# Side-chain swaps in a minibinder against a Moraxella Mor family protein

The target is a Moraxella protein of the Mor transcription activator family, or possibly one domain of it.

Target sequence: MKVDIHTMTHTDTITDMLPEQIKELACLIGLTATLTLVDKFGGLSFEMPHSTNTKNGKWLVRELGADIANVLIDRHKGEKLYINNCDALRVYLRNQALVGAILACMETGTSQHRAIQETAPVFGITERRAYEILKEMTAGKAQLNLF

Starting binder sequence: QLSRRRLRRIFARIVRRALRKSGGAPSNFEQMAEFLPELAKEFVKAAKKLPKGDRARFRPLFLEFLKRFYKFFDSGDDYSFEDFFDSFDDEFDQ

Here is the predicted structure of the unmutated complex.
């Protein structure tokens, strides 16, 4: 089973799923830092500080490091930035992790039904939904580079 | 048949290996997406080296780790992944 989801194709898929605002941030600070920003601040209207010494400035440094925080401040200080939550991407990544866990359990000897029964609660979804996701991602509808 | 303590030690070792292969402790959902496939790979490799009975007892450790990991990741960041994993790992003496 191929499990390398960090190929160029995976990165291109993530980039393609990003709203334009988020793509522009990725060009400024890189994809990894941008996804951290979305993870920590998504869905929020974030007031960009004028320096790293403020409450919000210290928060940026804690989450992204001083270099990236200063780049954001230099470009956006004084602005309110609404940070898109990127719901479609979050669901895509959750689904990737779910399928990976199901397949891993099956590789160790469980039936598909048992693997779904055991993994679906971990991801907070129904068994029916987990089955649908597995079928969509493995039945030739998409090329999955998982496990 | 291996003891629970031994199986948990094996599992802790594969978590450390997966961390090394995925670039370190995950701090966002993209880094989580890098870590989890590596963990699944290591889990399968380790499980295949075990007798069938021990595999059945090893899978619950993998699932329990995933459950705790997602709970940790959703919890809002008051402690680090290292603290999370140390708590999980220290419970079983290394």
């Amino acid at each position: 089973m191929k499990v390398d989801i960090h190929t160029m194709t995976h990165t291109d898929t993530i980039t393609d799923m990003l709203p334009e605002q988020i793509k522009e941030l990725a060009c400024l600070i890189g994809l990894t830092a941008t996804l951290t920003l979305v993870d920590k601040f998504g869905g929020l209207s974030f007031e960009m500080p004028h320096s790293t010494n403020t409450k919000n400035g210290k928060w940026l440094v804690r989450e992204l490091g001083a270099d990236i925080a200063n780049v954001l401040i230099d470009r956006h200080k004084g602005e309110k930035l609404y940070i898109n939550n990127c719901d479609a991407l979050r669901v895509y990544l959750r689904n990737q992790a779910l399928v990976g866990a199901i397949l891993a359990c099956m590789e160790t000897g469980t039936s598909q039904h048992r693997a779904i029964q055991e993994t679906a609660p971990v991801f907070g979804i129904t068994e029916r939904r987990a089955y649908e996701i597995l079928k969509e991602m493995t039945a030739g509808k998409a090329q999955l580079n998982l496990f | 048949q291996l003891s629970r303590r031994r199986l948990r030690r094996i599992f802790a070792r594969i978590v450390r290996r997966a961390l090394r292969k995925s670039g370190g402790a995950p701090s966002n959902f993209e880094q989580m997406a890098e870590f989890l496939p590596e963990l699944a790979k290591e889990f399968v490799k380790a499980a295949k080296k075990l007798p069938k009975g021990d595999r059945a007892r090893f899978r619950p450790l993998f699932l329990e780790f995933l459950k705790r990991f997602y709970k940790f990741f959703d919890s809002g960041d008051d402690y680090s992944f290292e603290d999370f994993f140390d708590s999980f790992d220290d419970e079983f003496d290394q």

Nothing here is measured experimentally: all structures and binding outcomes are computational predictions.

## 1. F62N+L63M

According to the prediction, the F62N+L63M variant binds the target far worse than the starting design. In the binder's third helix, F62 rests against target A101 and A104, and L63 against target E118. The variant has no reliable docked position, so its contacts cannot be read.

Alanines leave room for a large nonpolar partner, which a small, polar asparagine probably cannot replace, though the methionine may share the blame. The starting design remains the best design so far.

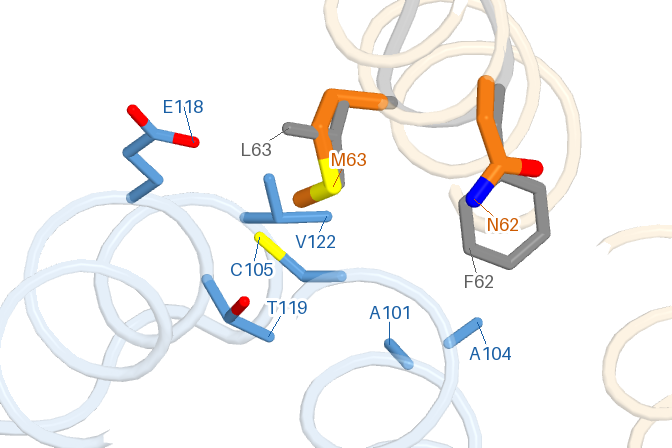
F62N+L63M near target A101, A104, C105 and E118, with old side chains in gray, new ones in orange and target residues in blue. Dashes in these pictures mark polar contacts in a single prediction; a bond that most other predictions lack is treated as absent in the text.

## 2. L36Q+K41Y

With L36Q+K41Y, the modelled binder may well hold the target about as before. Both positions lie in its second helix. L36 only grazes target A97, while Q36 sits against it. K41 has no lasting partner, while Y41 reaches target F147. Elsewhere, binder K48 settles against target E107, and binder D74 gains a salt bridge to target R90.

The extra contacts bring no clear benefit, perhaps because moving polar groups out of water offsets them. Neither swap is kept.

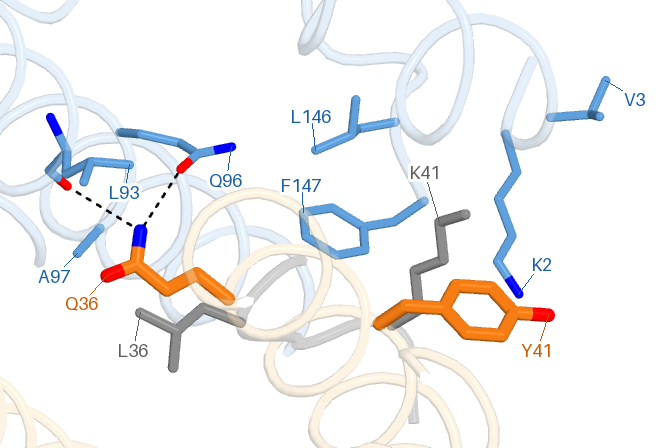
L36Q+K41Y, with target residues including L93, Q96, A97, L146 and F147.

## 3. R55E

If the binder takes R55E, its complex with the target is predicted to form about as readily. This third-helix position just brushes target T108, whether it holds arginine or glutamate. A charge reversal probably matters little beside a neutral residue at the rim. Binder F29 also loses contact with target L35 and V38, at no evident cost. R55 stays.

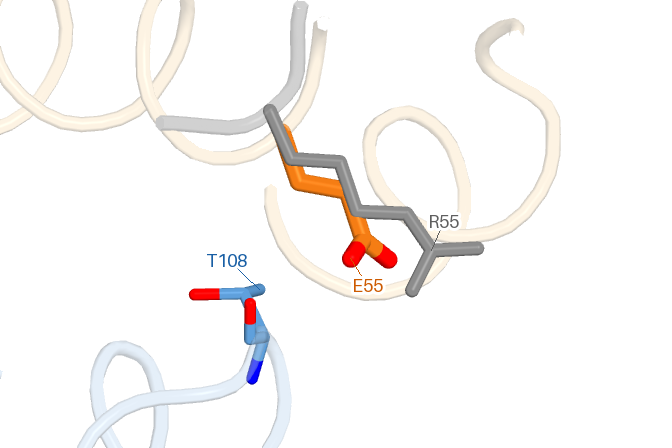
R55E beside target T108.

## 4. A40T+R59L

The prediction classes A40T+R59L as strongly affinity-reducing. A40, in the binder's second helix, lightly touches target G100 and A104. R59, in the third, lies against target C105 and T110 and hydrogen-bonds to target T108, including its backbone. The variant cannot be placed on the target with confidence.

A leucine side chain cannot make those hydrogen bonds. Threonine is branched, suits a helix less well than alanine, and may crowd a close approach between the chains. Either swap could be responsible, and both are dropped.

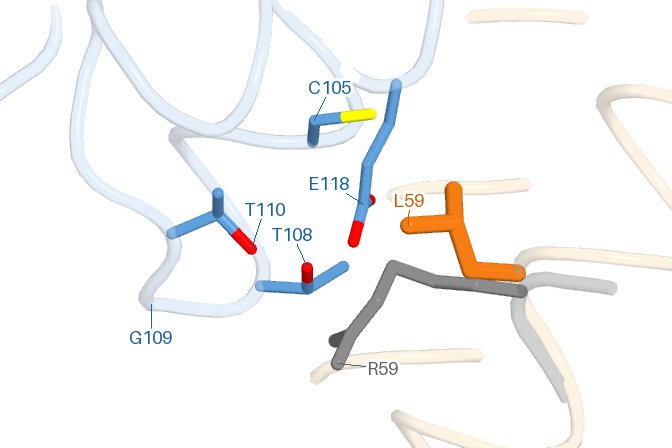
R59L among target C105, T108, G109, T110 and E118.

## 5. E30K+Q31K

E30K+Q31K is expected to leave binding essentially as is. Near the start of the binder's second helix, E30 leans on target L35, which K30 only skims. Position 31 has no stable target contact before or after, and binder M32 gains contact with target L93.

The indifference to added positive charge suggests that the negative charge of E30 contributes little. The swaps are not carried forward.

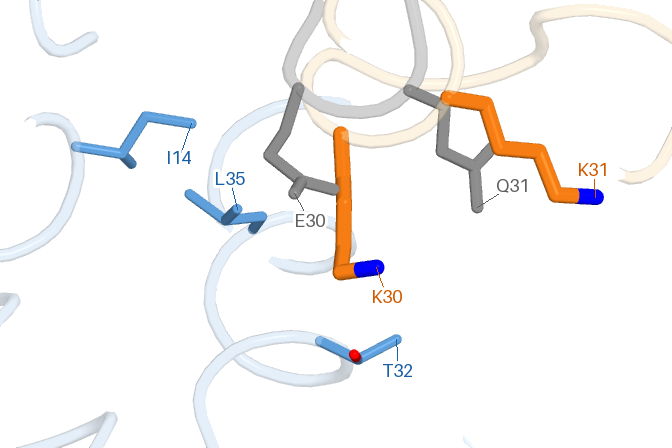
E30K+Q31K with target I14, T32 and L35.

## 6. K41Y

According to the prediction, the K41Y variant binds much like the best design so far. As in variant 2, tyrosine replaces an unengaged lysine and meets target F147, while binder K48 lies against target E107.

Pairing aromatic rings is often favorable. However, F147 is the last residue of the target chain and sits in a loop, so it may be too mobile to offer much grip. K41 stays.

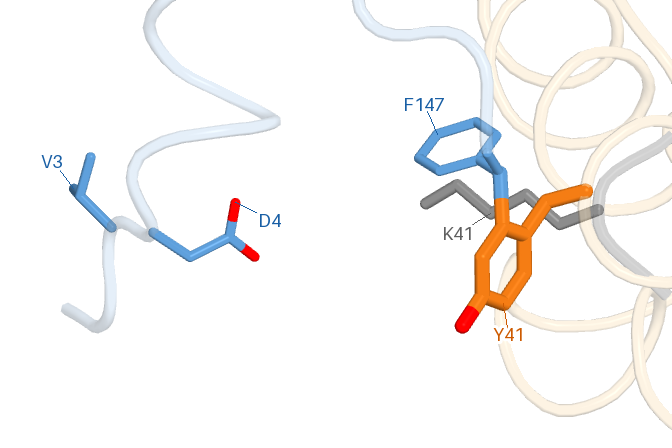
K41Y with target V3, D4 and F147.

## 7. A40P+F43D

With A40P+F43D, the binder is predicted to hold the target far less avidly. In its second helix, F43 covers target A104 and T108, close to where binder A40 approaches target G100. No dependable arrangement emerges for the variant.

Proline removes a backbone hydrogen bond and can kink a helix, while aspartate puts a charge where a nonpolar ring lay. Both are plausible causes, and this variant cannot separate them. Neither is kept.

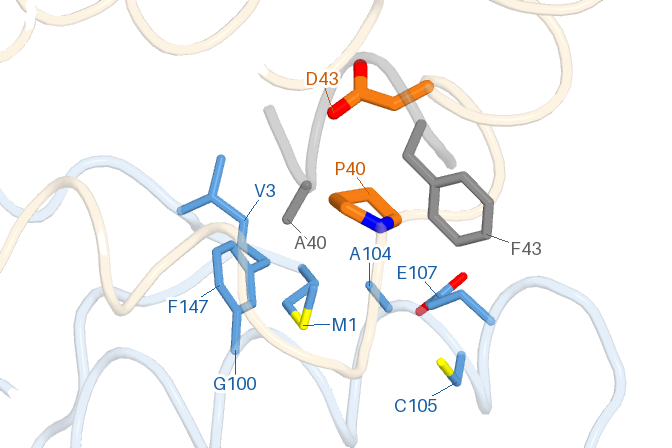
A40P+F43D laid onto the earlier design's pose, with target residues including G100, A104, C105 and E107.

## 8. A40L+F62I

If the binder takes A40L+F62I, the complex is expected to form much less readily. The swaps alter the light touch of A40 on target G100 and A104, and the fit of F62 against target A101 and A104. The new pose is too uncertain to assign contacts.

Both replacements are hydrophobic, which points to shape as the problem. Leucine may be too bulky for position 40, or isoleucine may fail to fill the space of a flat ring. The starting design still stands.

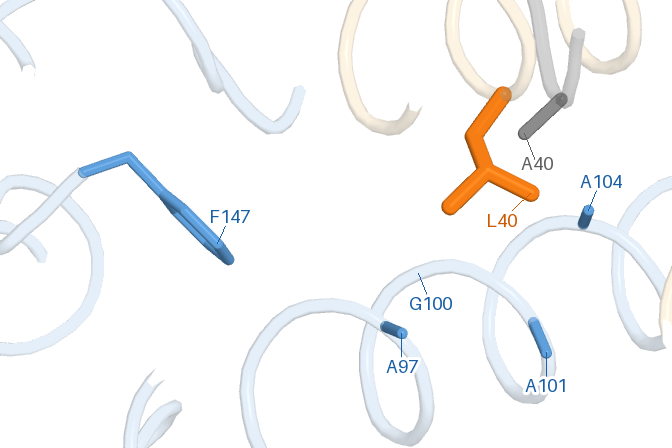
A40L with target A97, G100, A101, A104 and F147.

## 9. F43H

F43H is computed to be affinity-reducing. Where F43 lies firmly on target A104 and T108, H43 makes only glancing contact. Binder R59 also loses a hydrogen bond to target T108.

This single swap shows that position 43 matters in the model. A ring alone seems insufficient, since the smaller, more polar histidine covers the patch poorly. F43 stays.

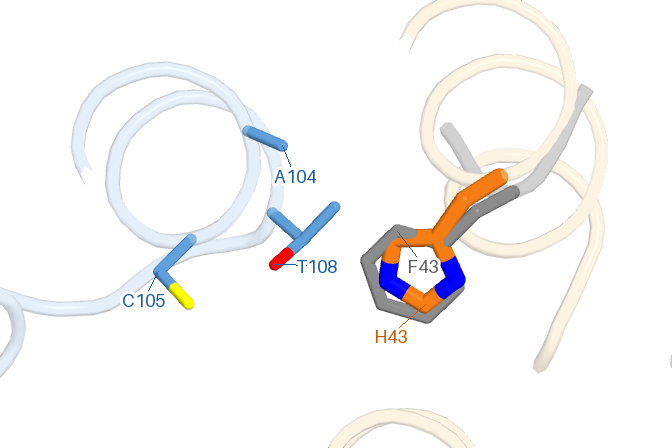
F43H beside target A104, C105 and T108.

## 10. E30F+Q31E

E30F+Q31E is expected to improve binding. E30 contacts only target L35, whereas F30 nestles among target L35, V38, D39, L89, R90 and L93, the site that binder F29 occupies in the starting design. E31 brushes target T32, where Q31 had no steady partner, and binder A33 gains contact with target L93.

The leucines and valine, with the carbon portions of the charged side chains, suit a phenyl ring. F30 is therefore the likelier contributor, though it is not tested alone. Both swaps are carried forward in the new best design so far.

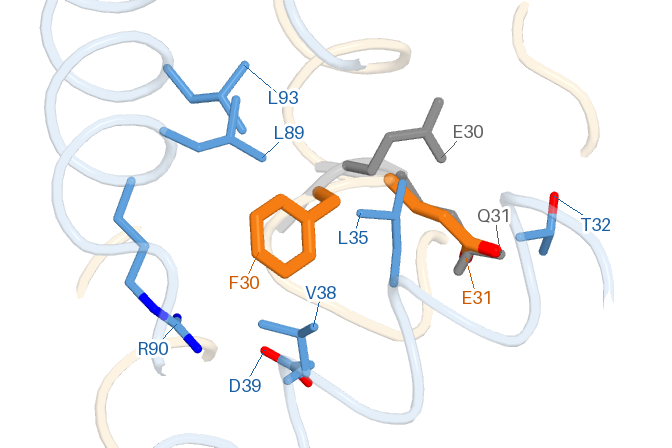
E30F+Q31E with target T32, L35, V38, D39, L89, R90 and L93.

## 11. R59K

According to the prediction, the R59K variant binds about as well as the best design so far. In that design, R59 touches target C105 and T110, hydrogen-bonds to target T108 and forms a salt bridge with target E118. K59 keeps the C105 contact and the salt bridge, and hydrogen-bonds to T110 instead. Binder V44 gains contact with target T108, while binder F62 and L63 lose target C105.

Lysine apparently substitutes because it too is long, positive and a hydrogen-bond donor. R59 is retained.

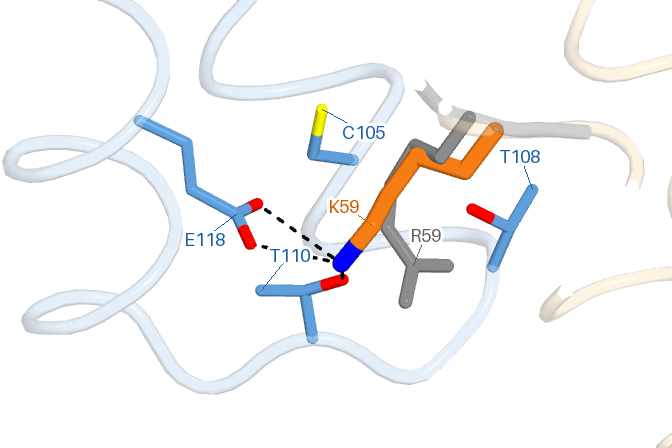
R59K among target C105, T108, T110 and E118.

## 12. F29N+F43N

With F29N+F43N, the modelled binder may well hold the target less avidly. F29, in the second helix, now lies against target R90 and L93. N29 trades these for target D39, hydrogen-bonding through both side chain and backbone, and binder N28 gains contact with target T36. N43 hardly reaches target A104 and T108, which F43 covers, and binder R59 loses a hydrogen bond to T108.

The losses around position 43 echo F43H and may explain the result, although removing F29 could also cost something. Both swaps are dropped.

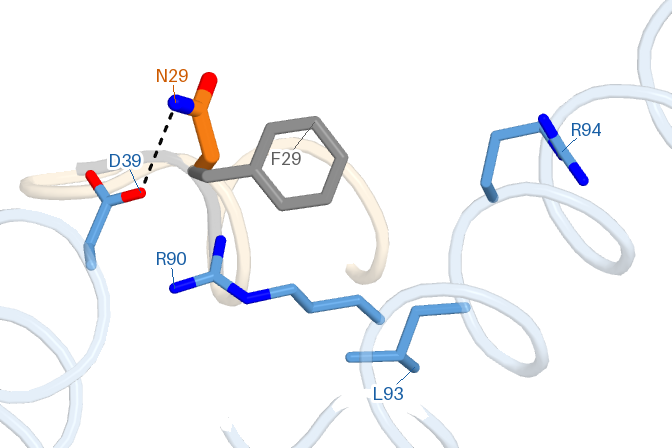
F29N with target D39, R90, L93 and R94.

## 13. R6Q

If the binder takes R6Q, the complex is predicted to form more readily. Position 6 is in its first helix, and neither residue there keeps contact with the target. Elsewhere, binder N28 meets target T36, the backbone of binder F29 hydrogen-bonds to target D39, and binder F30 reaches target C86. Binder F62 loses target C105.

Direct contacts do not explain the gain; removing a charge from an arginine-rich helix may subtly shift the binder. R6Q is carried forward.

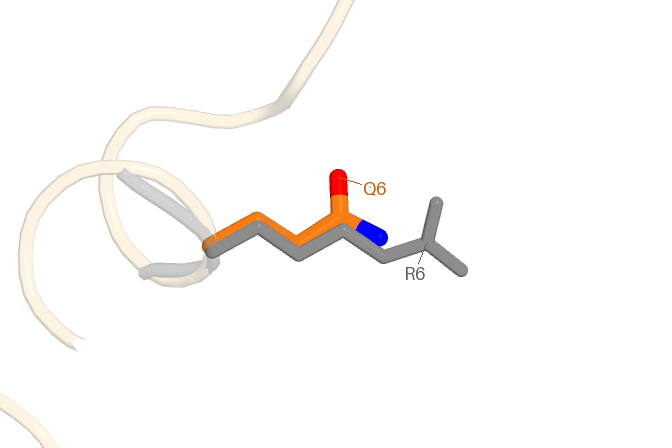
R6Q with the old binder laid onto the new pose, and no target residue close enough to be drawn.

## 14. A33L

The prediction classes A33L as affinity-enhancing. In the binder's second helix, A33 touches target L93, and L33 extends to target R94 as well. Binder P37, A40 and R59 gain contact with target Q96, G100 and T108, respectively. In exchange, binder A47 leaves target T108, binder K48 loses its salt bridge to target E107, and R59 loses its hydrogen bond to the T108 backbone.

Leucine suits a helix and probably buries enough additional nonpolar surface to outweigh these losses. A33L joins the best design so far.

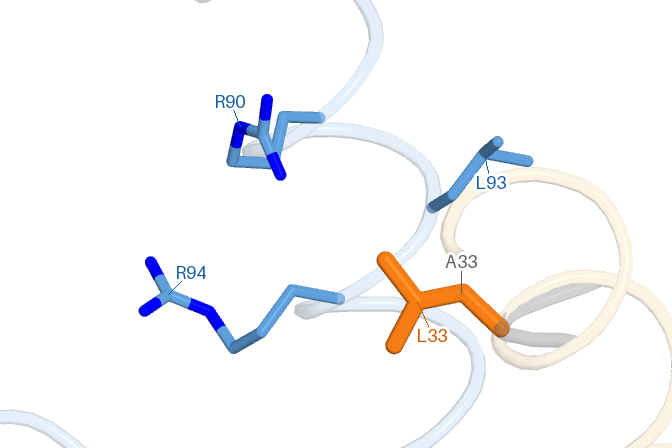
A33L beside target R90, L93 and R94.

## 15. A25S+S27K

A25S+S27K is expected to leave binding roughly as is. Both positions sit in the loop before the binder's second helix. Position 25 has no lasting target contact in either form. S27 skims target T32 and T36, while K27 rests on T32. Meanwhile, binder E34 loses target H10, and binder P37 loses target Q96. The gain and losses may cancel, and neither swap is kept.

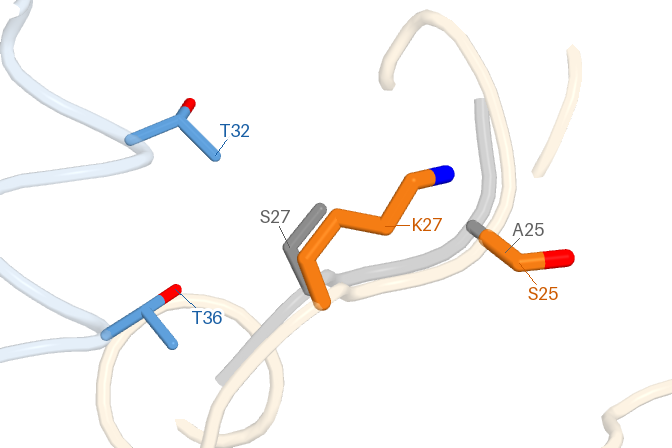
A25S+S27K with target T32 and T36.

## The overall best design

The best design is variant 14, carrying R6Q+E30F+Q31E+A33L. It is predicted to bind far better than the starting design, with a confidently modelled interface.

Final binder sequence: QLSRRQLRRIFARIVRRALRKSGGAPSNFFEMLEFLPELAKEFVKAAKKLPKGDRARFRPLFLEFLKRFYKFFDSGDDYSFEDFFDSFDDEFDQ

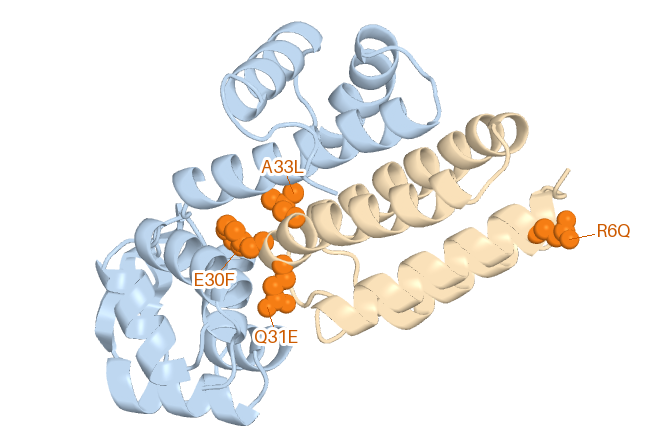
The whole final complex, with the target in pale blue, the binder in pale orange and the side chains of R6Q+E30F+Q31E+A33L as orange spheres.

## What this target wants from a binder

The predictions favor well-fitted nonpolar side chains on the binder's second and third helices. At one end, binder F30, introduced together with E31, fills the site around target L35, V38, L89 and L93, while binder L33 covers target L93 and R94. At the other, binder F43 and F62 spread over the small target residues A101, A104, C105 and T108. Beside them, binder position 59 does well with a long, positive side chain, arginine or lysine, that reaches target E118 and a nearby threonine. Away from the interface, glutamine is favored over arginine at binder position 6.

The predictions argue against smaller, polar residues at binder position 43. Keeping A40 small, F62 aromatic and position 59 positive also looks prudent, although the failures there all come from paired swaps. Added rim contacts through binder positions 27 and 41, and a charge reversal at 55, bring no clear predicted gain.